# A nanobody interface on the PurS subunit

The surface covered by the binder comprised a highly charged helical face, an adjacent strand and nearby loops of PurS, a subunit of phosphoribosylformylglycinamidine synthase from an unclassified Synechococcus. The binder was a nanobody (VHH). All structures were models, and all effects on binding were predicted from them rather than measured.

Target sequence: MPRYQARVLVNLRSSVLDPAGEATRSAAFRLGVDGVSKLRIGKAVELELEAPDEDEARRRLELLSDRLLANPVIENWTLELQQA

Starting nanobody: QVQLQESGGGLVQAGGSLRLSCAAAGRISSVSKIGWFRQAPGKEREFVGTMLWRIGITYYADSVKGRFIISRDNAKNTVYLQMNSLKPEDTAVYYCAAGINGNLEEEGYDYWGQGTQVTVSS

A model of the two together, with the target as the first chain:
């Protein structure tokens, strides 16, 4: 059965406040790194999956992303998929 | 490349119903979602609702929840917007849009139809 490598990037929606991002931006300024006007923090979830084909792999990964890995009320997800 | 074509717009009285269609063609295997936006004259385009195409899960703007229903016909690669209990404030050009990721904000939609006019008379 084909094996797939996947990365799911989960980020807050642009309209949602990101306190960790703002704290990091402030710390960057205090470190002497100026010019950072926008800083957003997200997570990357890396996994491997066996599926009969790419379409079924995408179906399972999209379900996982929408129902478990991201909260769709406040977060966006992006899927990167490659056959191993 | 994905091509989207809306149809079904028209004039309807308040309280009435209308069903819009969005036919998709091209490389639809890359599409994760197909949804609807609308733009009233002089206003910014706003999200109406979307369906995660492969898994059938739907999301709606608060202003249309309970009145609008998104469904699909897999055999025709078509998504529908059933609009019930229409109000004059639903008057707008309705756009079908498709995207390749789970970003439900407007910037997450890569392909757009030309729009279809819906007019709700009081």

Numbering runs sequentially along each chain and follows no antibody scheme. In the starting model, the binder's CDR2 loop lay across the helical face, from target D55 to R67, and CDR1 reached target E62. CDR3 met target N76, W77 and T78 in the strand and R13 and S14 in a loop. Each trial made several replacements in the binder and was compared with the parent sequence, the best design up to that point.

## The helical face

Trial 1 introduced S32V/I57R, and the predicted hold on the target became tighter. In CDR1, V32 traded the serine's hydrogen bond to target E62 for packing against E62 and W77. In CDR2, I57 had rested against target R67, whereas R57 formed a salt bridge with target D66, although it lay near the like charge of R67. Either the nonpolar contact or the charge pair could have supplied the gain. Both replacements were carried forward.

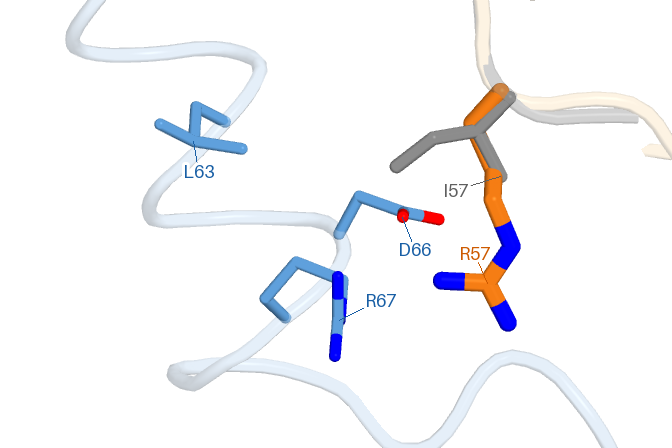
I57R beside target L63, D66 and R67, with the old side chain in gray, the new one in orange and target residues in blue. The close-ups each come from a single predicted structure, whose polar contacts are dashed; some don't hold up in repeat predictions, and the text doesn't count them.

In trial 2, the replacements were R54M/Y59F/N101I, and the computed outcome was a decline in binding. Binder M54 still lay along the helix but could not keep the arginine's salt bridges to target D55 and E62. Lacking a hydroxyl, F59 lost the hydrogen bond to target D66, and its contact with P72 also lapsed. Binder I101 packed against target N76, where the asparagine had met T78. The lost polar contacts plausibly outweighed the new packing, and the parent sequence stayed.

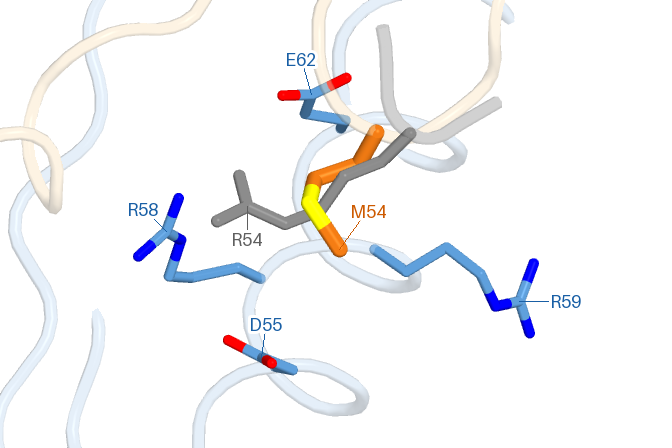
R54M with target D55, R58, R59 and E62.

## CDR3 and the target loops

Trial 3 tested R57Y/L104Y/E107P, a probable impairment according to the model. Binder Y57 packed against target L63 and R67 but gave up the salt bridge to D66. In CDR3, Y104 reached further than leucine, lying against target R13 and hydrogen bonding to D66, while P107 lost the glutamate's marginal contact with S14. Proline may also have constrained the loop unfavorably, but the cause was not isolated. None of these replacements was kept.

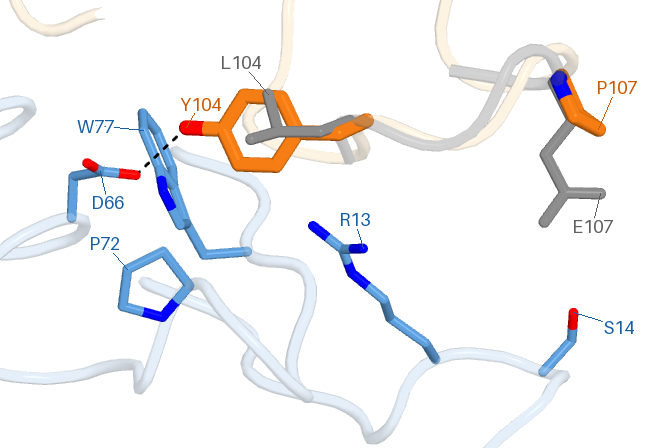
L104Y/E107P near target R13, S14, D66, P72 and W77.

With G102S/L104W/E105D in trial 4, the modelled grip tightened. Binder S102 preserved the glycine's backbone hydrogen bond with target W77 and added packing and side-chain hydrogen bonding to that residue. W104 lay against target R13, which leucine had only grazed, and a broad aromatic ring is well suited to the flat end of an arginine. These gains apparently offset the shorter D105, which lost the glutamate's hydrogen bonds to target S14 and N76 and its packing on R13. The variant became the parent sequence.

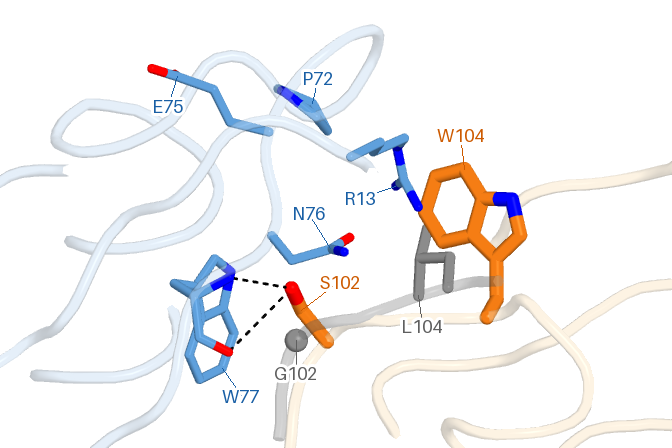
G102S/L104W with target R13, P72, E75, N76 and W77.

## The helix and the strand edge

Trial 5 made the replacements V31R/R54N/R57K, and predicted binding declined sharply. Binder N54 hydrogen bonded to target E62, but the salt bridges to D55 and E62 were gone. K57 remained near the positive target R67 without pairing with D66, so lysine did not reproduce the arginine's contact. R31 found no stable partner. Losing charge pairs at both ends of the helical face was a likely cause, and the variant was discarded.

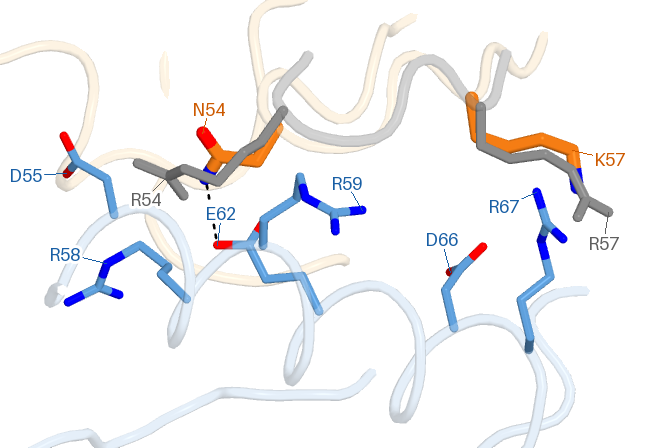
R54N/R57K with target D55, R58, R59, E62, D66 and R67.

For N103T/W104Y, in trial 6, the model indicated a severe impairment. Binder T103 kept the packing against target N76 and added a hydrogen bond to it, and Y104 lay against target R13 as tryptophan had. These contacts did not explain the loss. The parent sequence was retained.

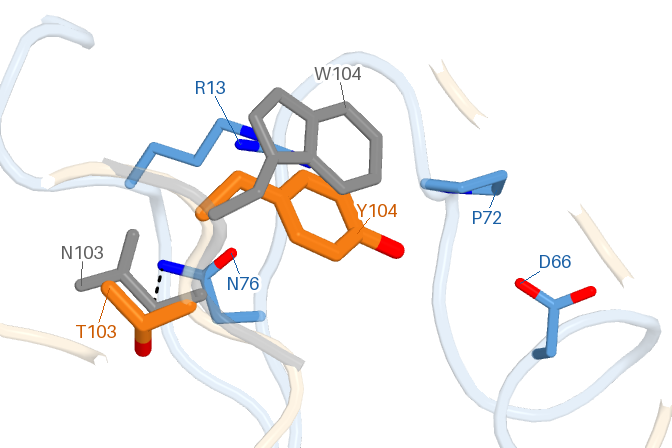
N103T/W104Y near target R13, D66, P72 and N76.

Trial 7 combined I55G/S102E, and the expected hold became far looser. The variant could not be placed on the target with confidence, so its contacts were unknown. In the parent sequence, binder I55 packed against target R59, E62, L63 and D66, and S102 sat against the backbone of target W77. Glycine removed the nonpolar side chain from the first site, and glutamate may have been too large or too charged for the second. Neither was adopted.

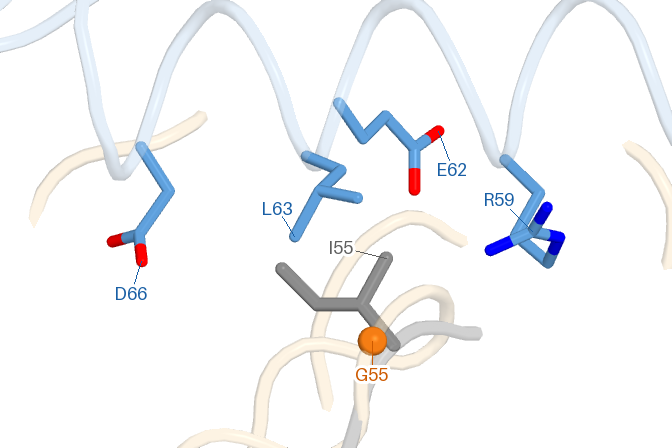
I55G, laid onto the pose of the parent sequence, with target R59, E62, L63 and D66.

The replacements in trial 8 were R57N/Y59N/N103L, which brought a large decline in computed binding. Binder N57 exchanged the salt bridge for hydrogen bonds to target D66 and R67. N59, apparently too short, lost the tyrosine's contacts with target D66 and P72, and binder L52 also came away from D66. L103 added packing against target R13 while staying on N76. The looser arrangement around D66 may have dominated, and the variant was dropped.

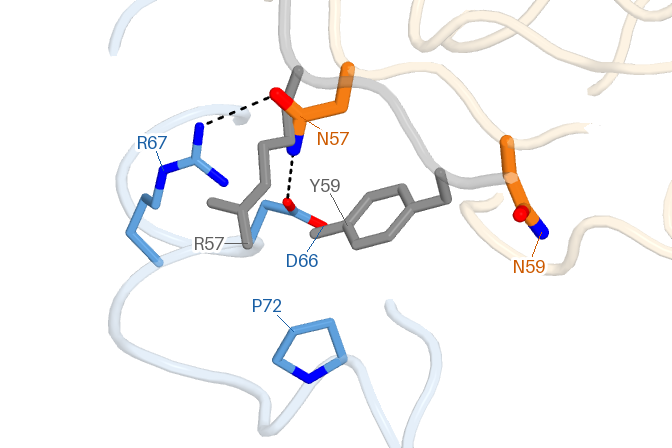
R57N/Y59N with target D66, R67 and P72.

Trial 9 introduced S29K/D105W, a probable major impairment in the model. Binder K29 only brushed target D55 and R58. W105 packed against target R13 and P72, where aspartate had made little contact. Meanwhile, binder N101 moved from target T78 to hydrogen bond with R58 and L79, S102 lost its backbone pairing with target W77, and L52 left D66. The bulky ring may have shifted CDR3 along the strand. The parent sequence stood.

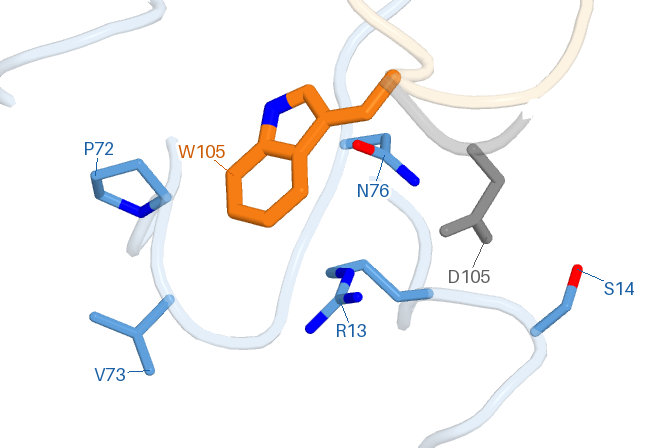
D105W near target R13, S14, P72, V73 and N76.

## CDR1 and CDR2 around target E62 and D66

After S29Q/V31P/V32I in trial 10, the predicted hold was looser. Binder Q29 and P31 lost the faint contacts their predecessors had made with target R58 and E62, while I32 packed against target W77 as valine had. Such small contact changes gave no clear explanation, although proline might have altered the shape of CDR1. The replacements were not kept.

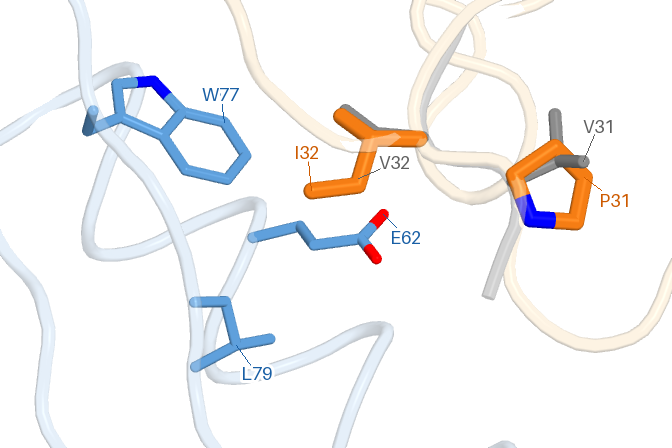
V31P/V32I near target E62, W77 and L79.

Trial 11 made the replacements R57I/W104F, and computed binding was essentially unchanged. Binder I57 returned to target R67 at the cost of the D66 salt bridge, and F104 made only glancing contact with target R13. New hydrogen bonds may have compensated, from binder Y59, S102 and D105 to target R67, R13 and S14, respectively. Neither R57 nor W104 therefore appeared indispensable, but both stayed in the parent sequence.

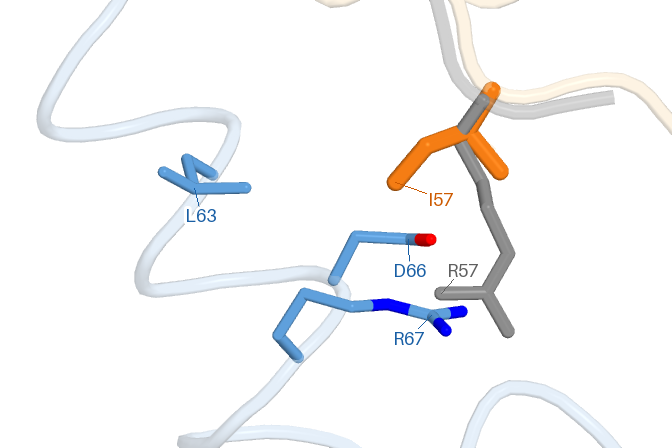
R57I with target L63, D66 and R67.

V32I/L52V, in trial 12, was modelled as a probable impairment. Binder I32 again kept the contact with target W77. The shorter V52 only skimmed target E62, D66 and W77, whereas leucine had packed against D66. Lost reach at position 52 was a reasonable explanation, but I32 had now appeared in two declining variants and could also have contributed. Neither replacement was carried forward.

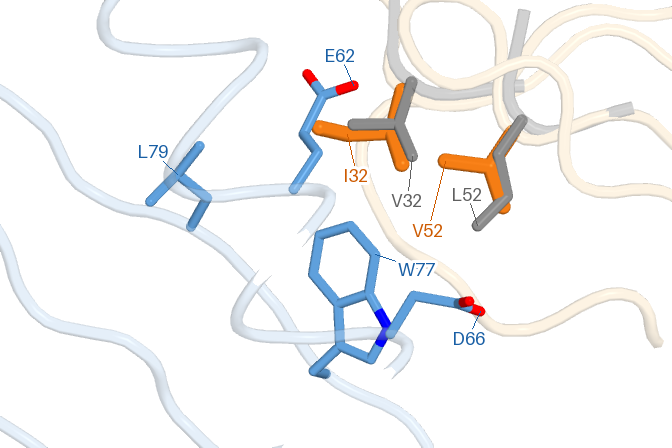
V32I/L52V with target E62, D66, W77 and L79.

Trial 13 tested R54Y/I55L, and the expected grip loosened greatly. Binder Y54 covered target D55, R58, R59 and E62 but, like methionine and asparagine before it, formed no salt bridge. L55 kept target E62 and L63 while losing R59 and D66. Further away, binder Y59 left target P72 and W104 left R13. Both charge and side-chain shape may have mattered, and the parent sequence was retained.

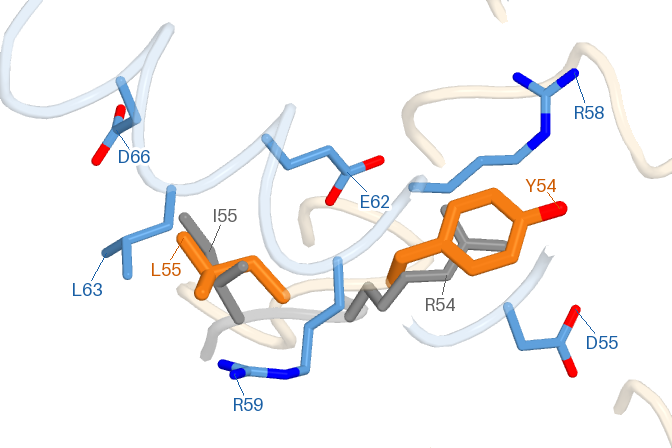
R54Y/I55L with target D55, R58, R59, E62, L63 and D66.

## The rim near target R58

In trial 14, S29M/I100S produced an improvement in predicted binding. Binder S29 had scarcely reached target R58, whereas M29 packed against target E54, D55 and R58. A long, flexible, uncharged side chain can lie along the carbon portions of such residues whatever their charge. Position 100 had no steady target contact before or after, so methionine was the likelier contributor, although an indirect effect of S100 remained possible. Both entered the parent sequence.

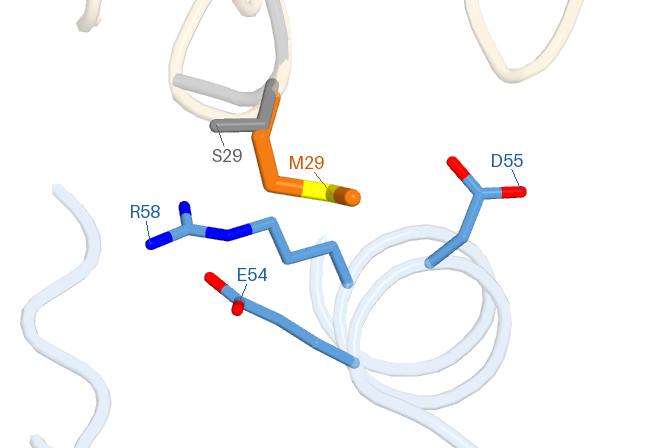
S29M with target E54, D55 and R58.

Trial 15 applied M29S/V31I/G108S, a probable impairment by the model's estimate. Restoring serine at binder position 29 removed the packing on target E54, D55 and R58, leaving a slight touch on R58. Neither I31 nor S108 engaged the target steadily. The result was consistent with a contribution from M29, and the variant was discarded.

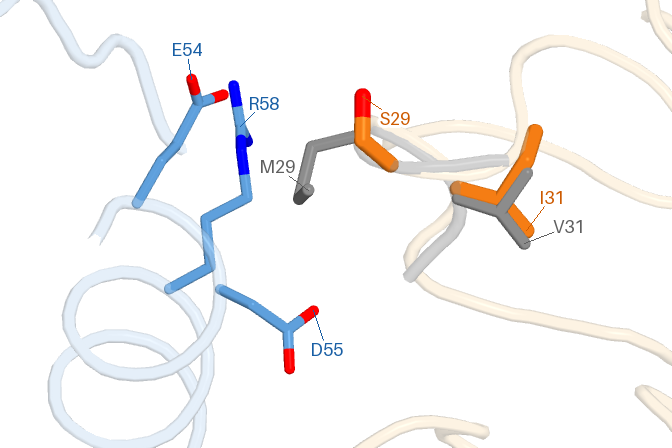
M29S/V31I near target E54, D55 and R58.

With V31I/G56D in trial 16, the modelled hold was neither tighter nor looser. Binder I31 lost the valine's marginal contact with target E62, and position 56 had no stable target partner as either glycine or aspartate. This suggested that V31I had not driven the preceding decline. The parent sequence was kept.

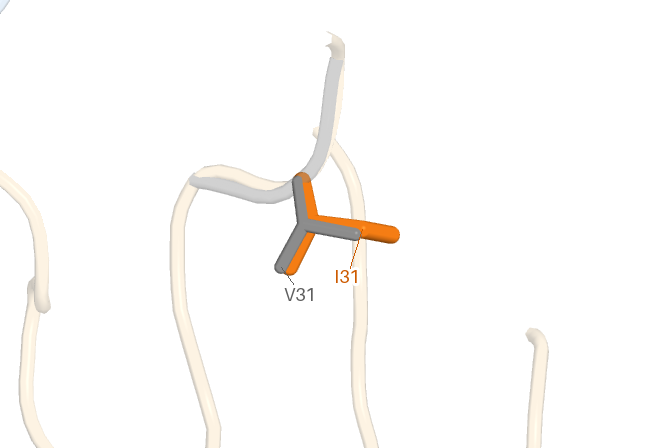
V31I, with no target residue close enough to be drawn.

## The whole complex

The best design came from trial 14 and carried S29M/S32V/I57R/I100S/G102S/L104W/E105D. It was predicted to bind far better than the starting nanobody, and its interface was modelled with confidence.

Final sequence: QVQLQESGGGLVQAGGSLRLSCAAAGRIMSVVKIGWFRQAPGKEREFVGTMLWRIGRTYYADSVKGRFIISRDNAKNTVYLQMNSLKPEDTAVYYCAAGSNSNWDEEGYDYWGQGTQVTVSS

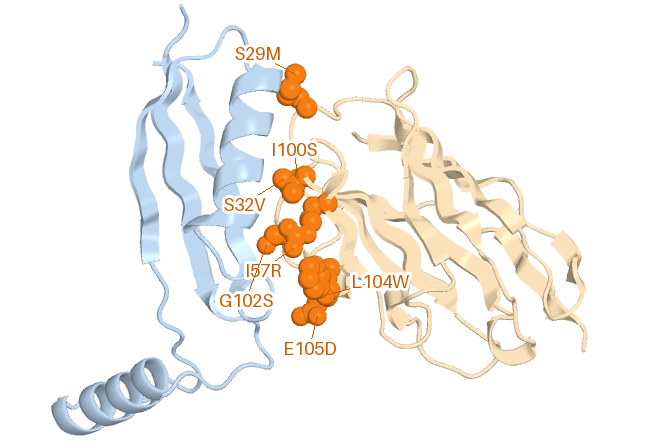
The final complex, with the target in pale blue, the binder in pale orange and side chains that differ from the start as orange spheres.

## What the target wants from a binder

Because replacements were always combined, the preferences at individual positions are inferences. On the helical face, the predictions favored binder R54 to pair with target D55 and E62, isoleucine at 55 to pack around target L63, and L52 and Y59 to meet target D66. Binder position 57 accepted either arginine facing D66 or, alongside F104, isoleucine against R67. At the rim, methionine was favored at binder position 29.

Along the strand and loop, the predictions favored binder V32 against target W77, a small serine at 102 that preserved backbone pairing with W77, and asparagines at 101 and 103 against target T78 and N76. Tryptophan at binder position 104 suited target R13, and phenylalanine was tolerated alongside I57.

The predictions argued against neutralizing binder position 54, shortening 52, altering 55, or removing the hydroxyl or ring at 59. Variants with glutamate at 102, tyrosine at 104, tryptophan at 105 or proline at 31 or 107 also fared worse. Added packing did not appear to pay when it came at the cost of the salt bridges from binder R54 or the backbone pairing with target W77.